Mutating an antibody Fv against an MmcQ/YjbR family protein

The surface this antibody covered was a patch of beta strands, partly hydrophobic, bordered by arginine-rich loops and a short helical stretch. It belongs to an MmcQ/YjbR family DNA-binding protein from Actinomycetospora.

Target sequence: MATIEDVLSLGSSLERSYPVHVRRCLKFRVGQIVYVAFSLDETVMGFAFPKEERAALVAAQPDRFRLPRASELRFHWVEADLATLDPVEAREFVVDAWRMVVPKKLTRAYDLAHPHGPG

Starting Fv: VH: QVQLQESGGDLVKPGGSLRLSCAASGFTFKSYYMNWVRQAPGKGLEWLSSISDDGSDINYADSVKGRFTISRDNAKNSLYLQMNSLRAEDTAVYYCAREKKKSFFAIWLDYWGQGTLVTVSS VL: QSALTQPPSASGSPGQSVTISCTGTSSDVRGNSFVSWYQQHPGKAPKLMIYEDSERPSGVPDRFSGSKSGNTASLTVSGLQAEDEADYFCSSDINQEYYVFGGGTKLTVL

Structure prediction before any mutation:
């Protein structure tokens, strides 16, 4: 069962990433791009995810993941109930979302420094 | 039935101060972010400030930061804008507006008041 | 920060369609922003016509439609009527922190 505390340090420690509260909701950003966001009650984590792959993810695990709202389907974005994730997989989703919003040289540097993932 | 009514617009000299009020009715005022937006004569709209439902999250446009203070009184269903160190370029109609939010990304201003005119002139 | 650019004027005859553009200099950088459109008659408050790029509030006729492609949003007013003569402003948010507005388009019904 994951919580915001399981992923919070990644929001500040990943290269170019910083956490911020916008309209009281926690978000992780690179520059102006939001790649992770949390609902106000902190039960839902939205995160950057390839829109070409998310339908399969949701269909396979509809109790854990959901599509964004219809108006947001053009975004590379998917949502998860945090309580359905373990902390390790929650951190992996955050790092994968970050990879989508930084140059590949940064993701490669990260992977070399973390051959077994974020932990 | 949502109604927002601004008041307090007046003629003031440069360097002066003025306090605007916005009276809200027809909705649960204490559940909404509220905003101030202004419009100089013959010009476009400029967002100025926002305040959360409980007053704990406040944002300002750079053009007014340090001079204007947004506040609210949920018991009176009222929103306020204290304007200090007024300049000629602050001359505008001032609107209060209710914010609607959905999901992680969508915010917009769904209801606006009729506005109150502030004139800053020597 | 970001600016939204609108033509200063647009015109059409009754029954025709007019499209008003709104182009953001940094909309593609933000990717996850939405555009809203507001109608303002002279001396009146702005009224929300479109939110979330293409959604209409209750009470707004379906002859008002919105779309967005790349960094350009469009408001289309079909079946023009005399009461559609007004100023129209597009708006977007910057990371939900603050709002930006276009300069406005004066729509004239000929």
């Amino acid at each position: 069962m994951a919580t915001i505390e399981d992923v919070l340090s990644l929001g500040s420690s990943l290269e170019r990433s910083y956490p911020v509260h916008v309209r009281r909701c926690l978000k992780f950003r690179v520059g102006q791009i939001v790649y992770v966001a949390f609902s106000l009650d902190e039960t839902v984590m939205g995160f950057a995810f390839p829109k070409e792959e998310r339908a399969a993810l949701v269909a396979a695990q509809p109790d854990r993941f959901r599509l964004p709202r219809a108006s947001e389907l053009r975004f590379h974005w998917v949502e998860a109930d945090l309580a359905t994730l373990d902390p390790v997989e929650a951190r992996e989703f955050v790092v994968d979302a970050w990879r989508m919003v930084v140059p590949k040289k940064l993701t490669r540097a990260y992977d070399l420094a973390h051959p077994h993932g974020p932990g | 039935q949502v109604q927002l009514q601004e008041s307090g617009g007046d003629l003031v000299k440069p360097g002066g101060s003025l306090r605007l009020s916005c009276a809200a009715s027809g909705f649960t005022f204490k559940s909404y972010y509220m905003n101030w937006v202004r419009q100089a004569p013959g010009k476009g709209l400029e967002w100025l400030s926002s305040i959360s439902d409980d007053g704990s999250d406040i944002n300002y446009a750079d053009s007014v930061k340090g001079r204007f203070t947004i506040s609210r009184d949920n018991a009176k269903n009222s929103l306020y804008l204290q304007m200090n160190s007024l300049r000629a370029e602050d001359t505008a109609v001032y609107y209060c507006a209710r914010e609607k939010k959905k999901s992680f990304f969508a915010i917009w201003l769904d209801y606006w008041g009729q506005g109150t005119l502030v004139t800053v002139s020597s | 920060q970001s600016a939204l650019t609108q033509p200063p004027s647009a015109s059409g005859s009754p029954g025709q369609s007019v499209t008003i553009s709104c182009t953001g200099t940094s909309s593609d950088v933000r990717g996850n922003s939405f555009v809203s459109w507001y109608q303002q008659h002279p001396g009146k408050a702005p009224k929300l016509m479109i939110y979330e790029d293409s959604e209409r509030p209750s009470g707004v006729p379906d002859r008002f439609s919105g779309s967005k492609s790349g960094n350009t949003a469009s408001l289309t007013v079909s079946g023009l009527q005399a009461e559609d003569e007004a100023d129209y402003f597009c708006s977007s948010d910057i990371n939900q922190e603050y709002y930006v507005f276009g300069g406005g388009t004066k729509l004239t019904v000929l």

All structures and binding outcomes here were computed, not measured. Binder residues are marked VH or VL and numbered sequentially along each chain; unmarked residues are the target's. Each design was compared with the parent, meaning the best design up to then.

Design 1. VH Asp57Leu and VH Asn59His changed CDR-H2, where the aspartate lay against Arg24 and the asparagine grazed Arg23. Predicted binding was greatly reduced. No reliable complex emerged, so the cause was unclear, though losing an acid beside these arginines may have contributed.

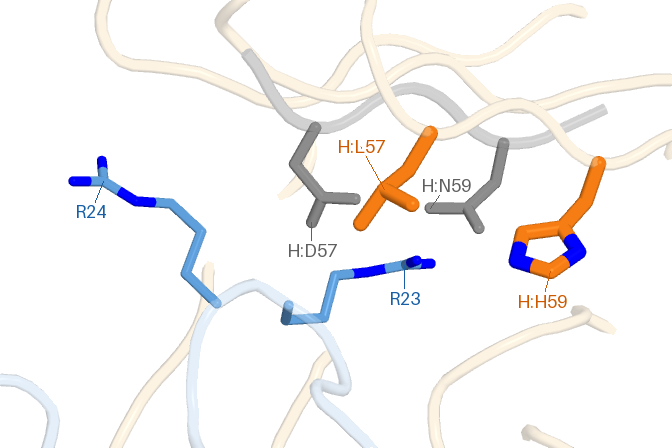
VH Asp57Leu and VH Asn59His near Arg23 and Arg24, with old side chains gray, new ones orange and target residues blue. The close-ups each come from a single predicted structure, whose polar contacts are dashed; the text counts only contacts that most of the models share.

Design 2. VH Lys101Arg and VH Ser103Asn altered CDR-H3. The lysine rested on Arg23, while the serine touched Arg69 and hydrogen-bonded to Glu72. Computed binding went down sharply. Both mutations were chemically mild, yet the binder could not be placed with confidence, leaving no contacts to explain the loss.

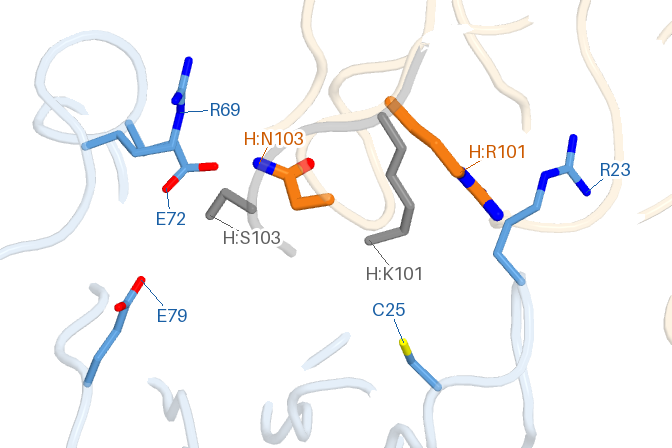
VH Lys101Arg and VH Ser103Asn laid onto the parent's pose, near Arg23, Arg69 and Glu72.

Design 3. VH Tyr33Phe removed the hydroxyl from a ring lying against Arg23, and VH Ser56Asn replaced a residue at the fringe of Arg24. The pair was computed to be unfavorable. The phenylalanine touched both arginines, the asparagine made no lasting contact, and VH Phe105 left Val34. The hydroxyl may have suited these polar surroundings.

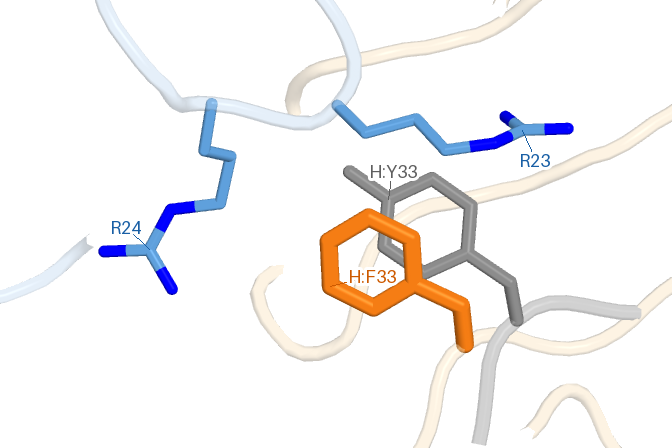
VH Tyr33Phe beside Arg23 and Arg24.

Design 4. VH Asp57Tyr replaced the acid against Arg24, and VL Ile94Ala shortened a side chain that skimmed target Gln32. Predicted binding was essentially unchanged, so the parent stayed. The tyrosine settled against Arg23 and the alanine made no steady contact. Evidently VH 57 did not strictly need a charge.

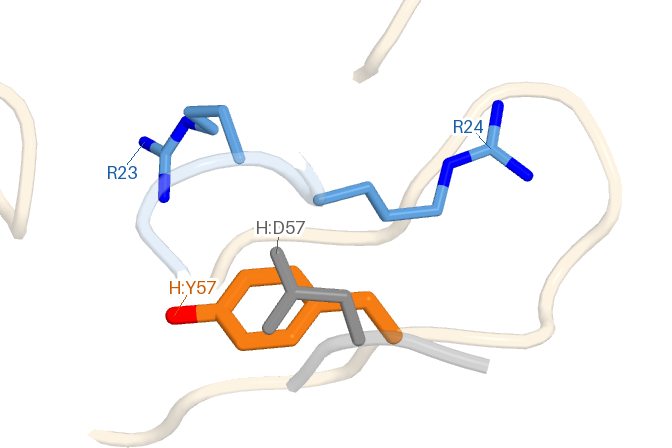
VH Asp57Tyr near Arg23 and Arg24.

Design 5. VH Ser52Arg enlarged a residue at the edge of Arg24. VH Phe104Leu trimmed a ring that touched Ala37, Phe38, Ser39, Val44, Gly46, Trp77 and Glu79, with its backbone bonded to Lys27. Computed binding fell steeply, and no dependable pose was found. Repulsion between the new arginine and Arg24 was one plausible cause.

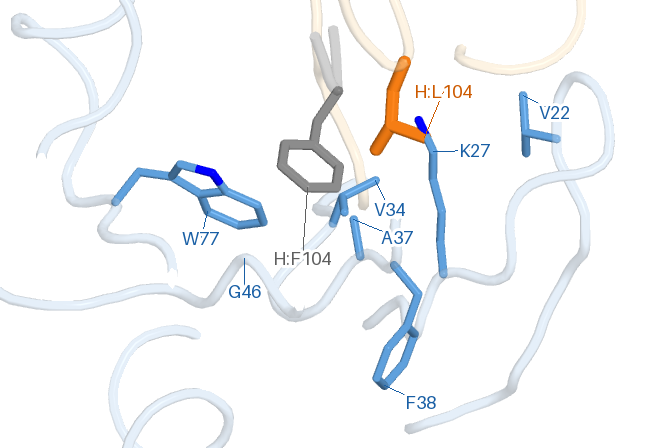
VH Phe104Leu laid onto the parent's pose, near Ala37, Phe38 and Trp77.

Design 6. VH Lys102Pro removed a positive charge pressed against Arg69, and VL Gly31Tyr added a ring where the backbone bonded to Arg74. Predicted binding was improved, and this became the parent. The proline kept the Arg69 contact, while the tyrosine only brushed Arg74. Relief of charge repulsion, perhaps with a stiffer CDR-H3, was a likely reason, though neither mutation was tested alone.

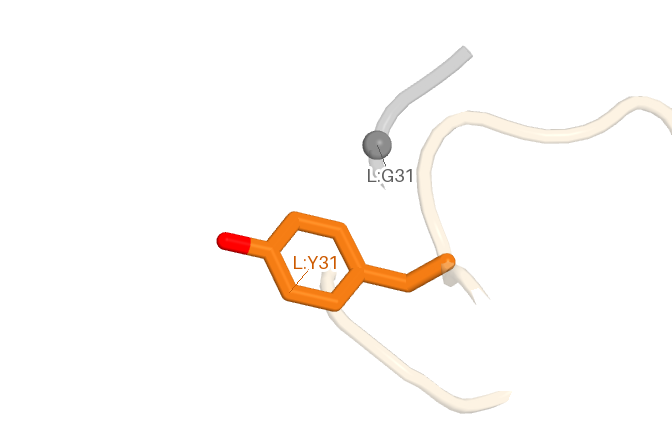
VL Gly31Tyr, with the old binder laid onto the new pose and no target residue close enough to draw.

Design 7. VH Tyr33Asp replaced the ring on Arg23, and VL Gln96His changed a residue hydrogen-bonded to Arg23 and Lys27. The combination was computed to be strongly unfavorable. The histidine kept those bonds, but the aspartate hardly reached Arg23 and the binder shifted. An opposite charge apparently could not substitute for a broad ring against this arginine.

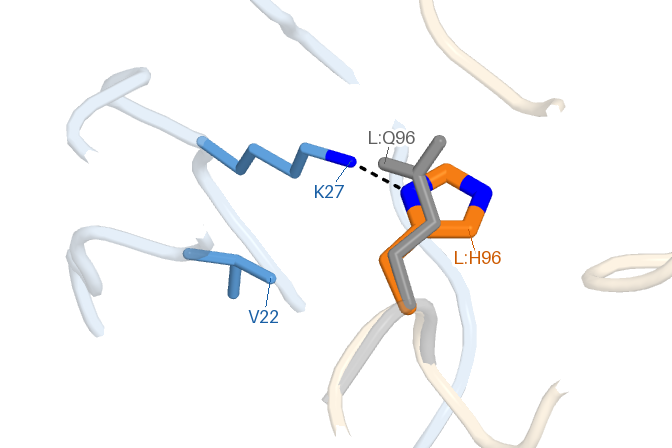
VL Gln96His beside Val22 and Lys27.

Design 8. VL Arg30Gly and VL Asn32Gln changed CDR-L1 residues with only glancing contacts, the arginine to target Gln32 and Ile33, the asparagine to Arg74 and Phe75. Computed binding went up, and both were carried forward. The glutamine lay against Ile33 and Val34 and hydrogen-bonded to the Val34 backbone, while VH Phe105 regained contact with Val34. The longer reach probably helped, as might shedding a positive charge near a basic surface.

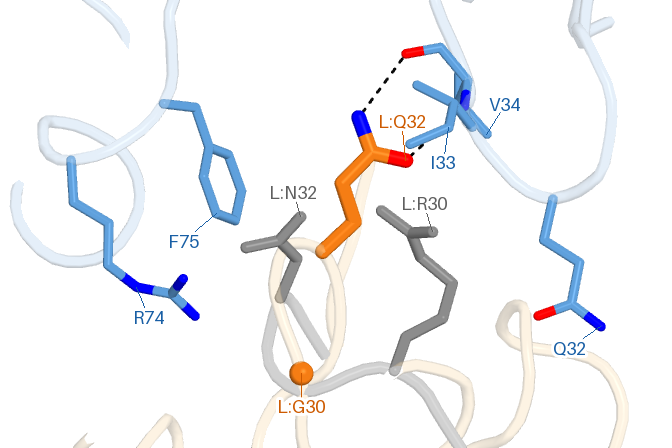
VL Arg30Gly and VL Asn32Gln near Ile33, Val34, Arg74 and Phe75.

Design 9. VL Glu52Trp and VL Glu97Ala removed acids. The former had paired with Arg69 and hydrogen-bonded to Ser71; the latter had paired with Arg29 and touched Val22. Predicted binding was reduced. The tryptophan still covered Arg69 and Ser71, and the alanine kept a backbone bond to Arg23, but both salt bridges vanished, which probably explained the loss.

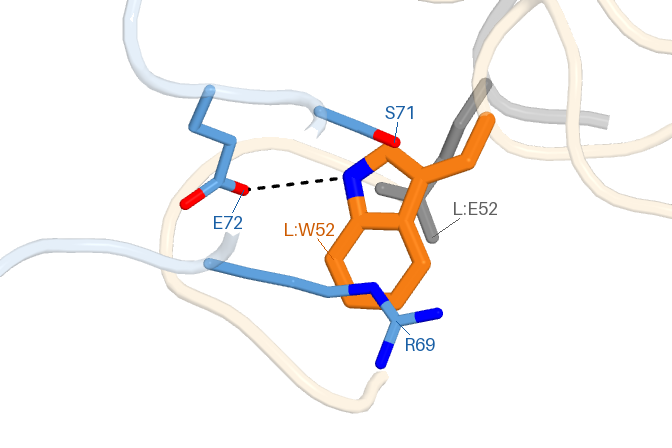
VL Glu52Trp beside Arg69, Ser71 and Glu72.

Design 10. VH Ser52Arg, at the margin of Arg24, was paired with VL Tyr31Leu, where the tyrosine now touched Phe75 and bonded to Arg74 through its backbone. Computed binding went down. The leucine kept that bond and met Ile33. The arginine crowded Arg24, which lost its salt bridges to VH Asp53 and VH Asp54, suggesting that a positive charge there also hurt design 5.

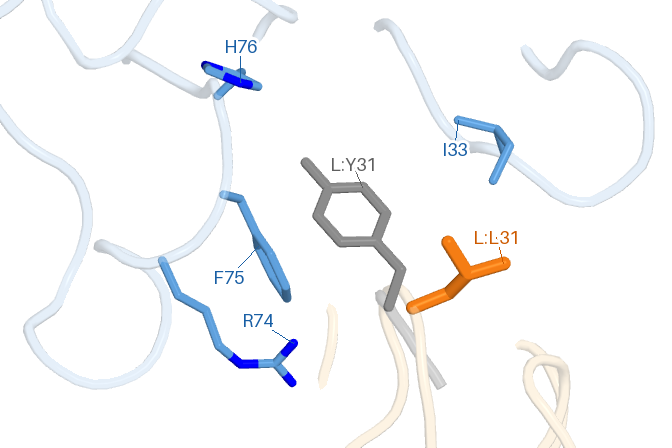
VL Tyr31Leu near Ile33, Arg74 and Phe75.

Design 11. VH Ser103Phe replaced the serine touching Arg69 and bonded to Glu72, while VH Phe104Leu shrank the ring set among Ala37, Phe38, Val44 and Trp77. Together they were computed to be favorable, giving a new parent. The new phenylalanine covered Ser39, Val44 and Glu79. The leucine retained Ala37, Phe38, Ser39, Glu79 and the backbone bond to Lys27. Sharing the strand surface between these hydrophobic side chains may have fitted it better.

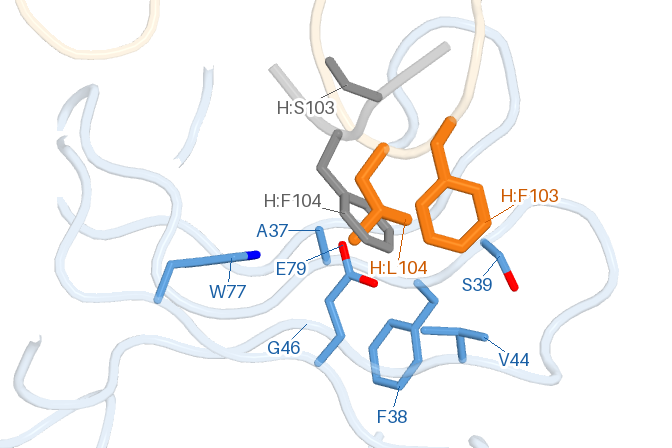
VH Ser103Phe and VH Phe104Leu near Ala37, Phe38, Ser39, Val44 and Glu79.

Design 12. VH Glu99Tyr and VL Glu97Trp put aromatic rings in place of acids salt-bridged to Arg23 and Arg29, respectively. Predicted binding was severely reduced. No trustworthy pose remained, but lost charge pairing, compounded by added bulk, was a reasonable explanation.

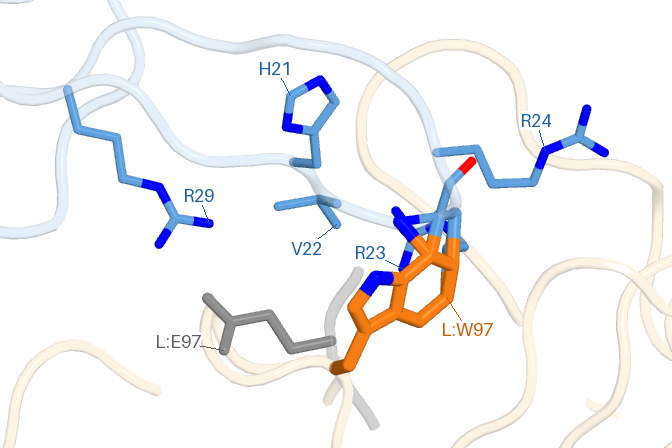
VL Glu97Trp near Val22, Arg23 and Arg29.

Design 13. VH Pro102Leu replaced the proline against Arg69, and VH Leu104Phe restored the ring where leucine touched Ala37, Phe38, Ser39 and Glu79. Computed binding dropped a long way. The new leucine still met Arg69 and the ring reached Val44, Gly46 and Trp77, so the contacts offered little explanation. The loop may have missed its proline, or adjacent phenylalanines may have competed for room.

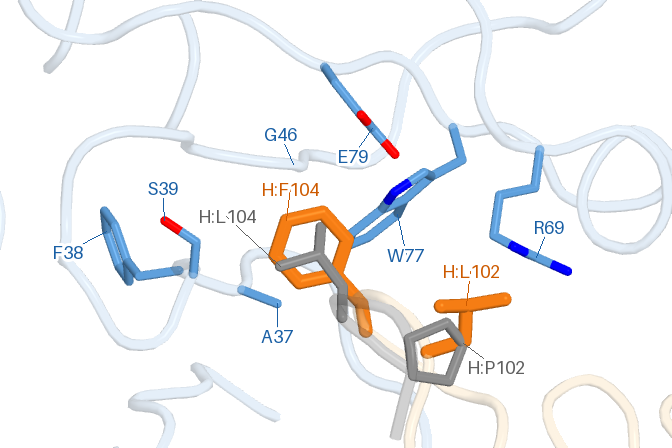
VH Pro102Leu and VH Leu104Phe near Arg69, Ala37, Phe38 and Trp77.

Design 14. VH Leu104Asn made the residue over Ala37 and Phe38 polar, and VL Tyr31Ile replaced a ring then resting on Ile33. This was computed to be highly unfavorable. The asparagine hydrogen-bonded to Glu72, Trp77 and Glu79 but left Ala37 and Phe38, and the isoleucine kept only the backbone bond to Arg74. The new hydrogen bonds probably could not repay the lost hydrophobic burial.

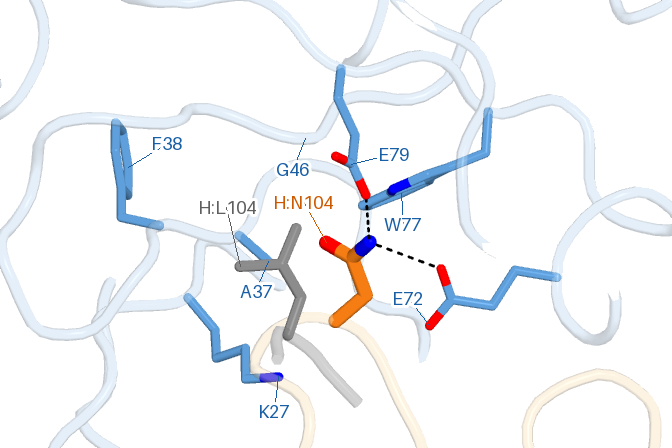
VH Leu104Asn among Ala37, Phe38, Glu72, Trp77 and Glu79.

Design 15. VH Phe103Ser and VL Tyr31Gly restored starting residues, removing one ring from Ser39, Val44 and Glu79 and another from Ile33. Predicted binding stayed about level, and the parent was kept. The serine regained its bond to Glu72, and the glycine's backbone still held Arg74. Neither ring seemed essential, which hinted that VH Pro102 and VH Leu104 had mattered more in the earlier gains.

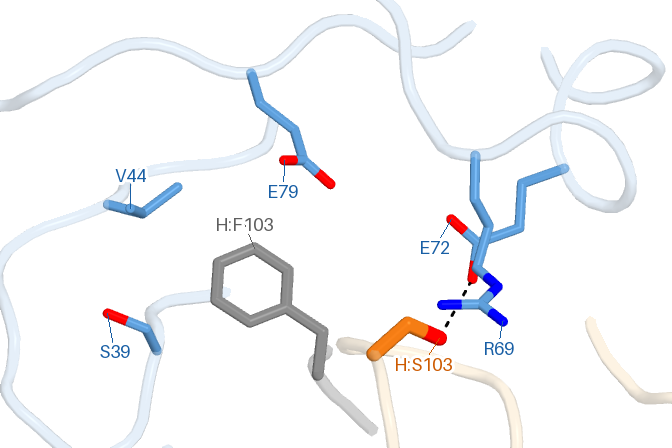
VH Phe103Ser near Ser39, Val44, Glu72 and Glu79.

Design 16. VH Asp57Met replaced the acid against Arg24, and VL Phe34Ser removed a ring spanning Ser71, Glu72 and Phe75. Computed binding went down heavily. Neither new side chain held a stable contact. Since VH 57 had tolerated tyrosine, the missing VL ring was the likelier cause, although leucine at VH 57 had also featured in a large loss.

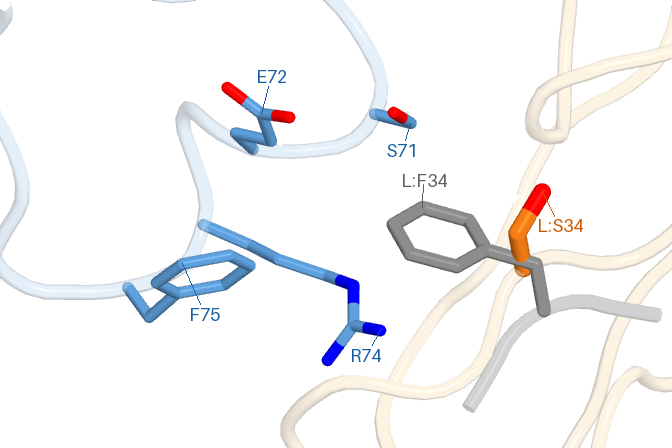
VL Phe34Ser near Ser71, Glu72 and Phe75.

Design 11 was the best overall, with predicted binding greatly improved over the start and a confidently modelled interface. It carried VH Lys102Pro, Ser103Phe and Phe104Leu, and VL Arg30Gly, Gly31Tyr and Asn32Gln.

Final Fv: VH: QVQLQESGGDLVKPGGSLRLSCAASGFTFKSYYMNWVRQAPGKGLEWLSSISDDGSDINYADSVKGRFTISRDNAKNSLYLQMNSLRAEDTAVYYCAREKKPFLFAIWLDYWGQGTLVTVSS VL: QSALTQPPSASGSPGQSVTISCTGTSSDVGYQSFVSWYQQHPGKAPKLMIYEDSERPSGVPDRFSGSKSGNTASLTVSGLQAEDEADYFCSSDINQEYYVFGGGTKLTVL

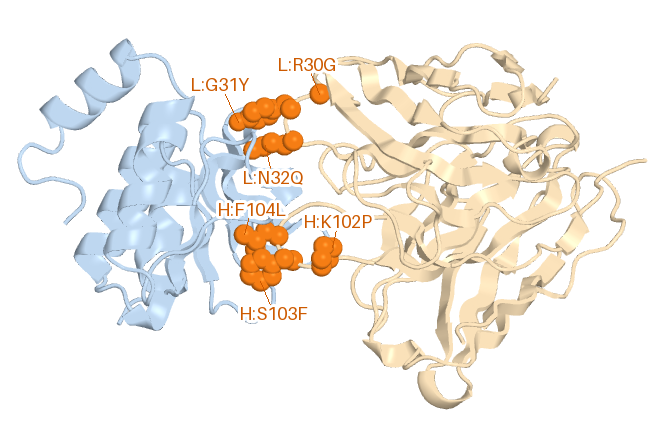
The whole final complex, with the target pale blue, the binder pale orange and side chains that differ from the start as orange spheres.

Because mutations came in pairs, the preferences of single positions remained inferences. At the center, the predictions favored hydrophobic CDR-H3 side chains: VH Leu104 over Ala37 and Phe38, with VH Phe105 against Val34, Phe75 and Trp77. Alongside, they favored an uncharged proline at VH 102 by Arg69, a glutamine at VL 32 reaching the Val34 backbone, and aromatic rings at VH 33 and VL 34. VH 103 and VL 31 accepted either a small residue or a ring.

Around the rim, the predictions favored acids facing the arginines: VH Glu99 for Arg23, VH Asp53 and Asp54 for Arg24, VL Glu97 for Arg29, VL Glu52 for Arg69 and VL Asp53 for Arg74. They argued against breaking these pairs, placing a positive charge at VH 52 or VH 102, making VH 104 polar, or swapping the rings at VH 33 and VL 34 for small polar residues.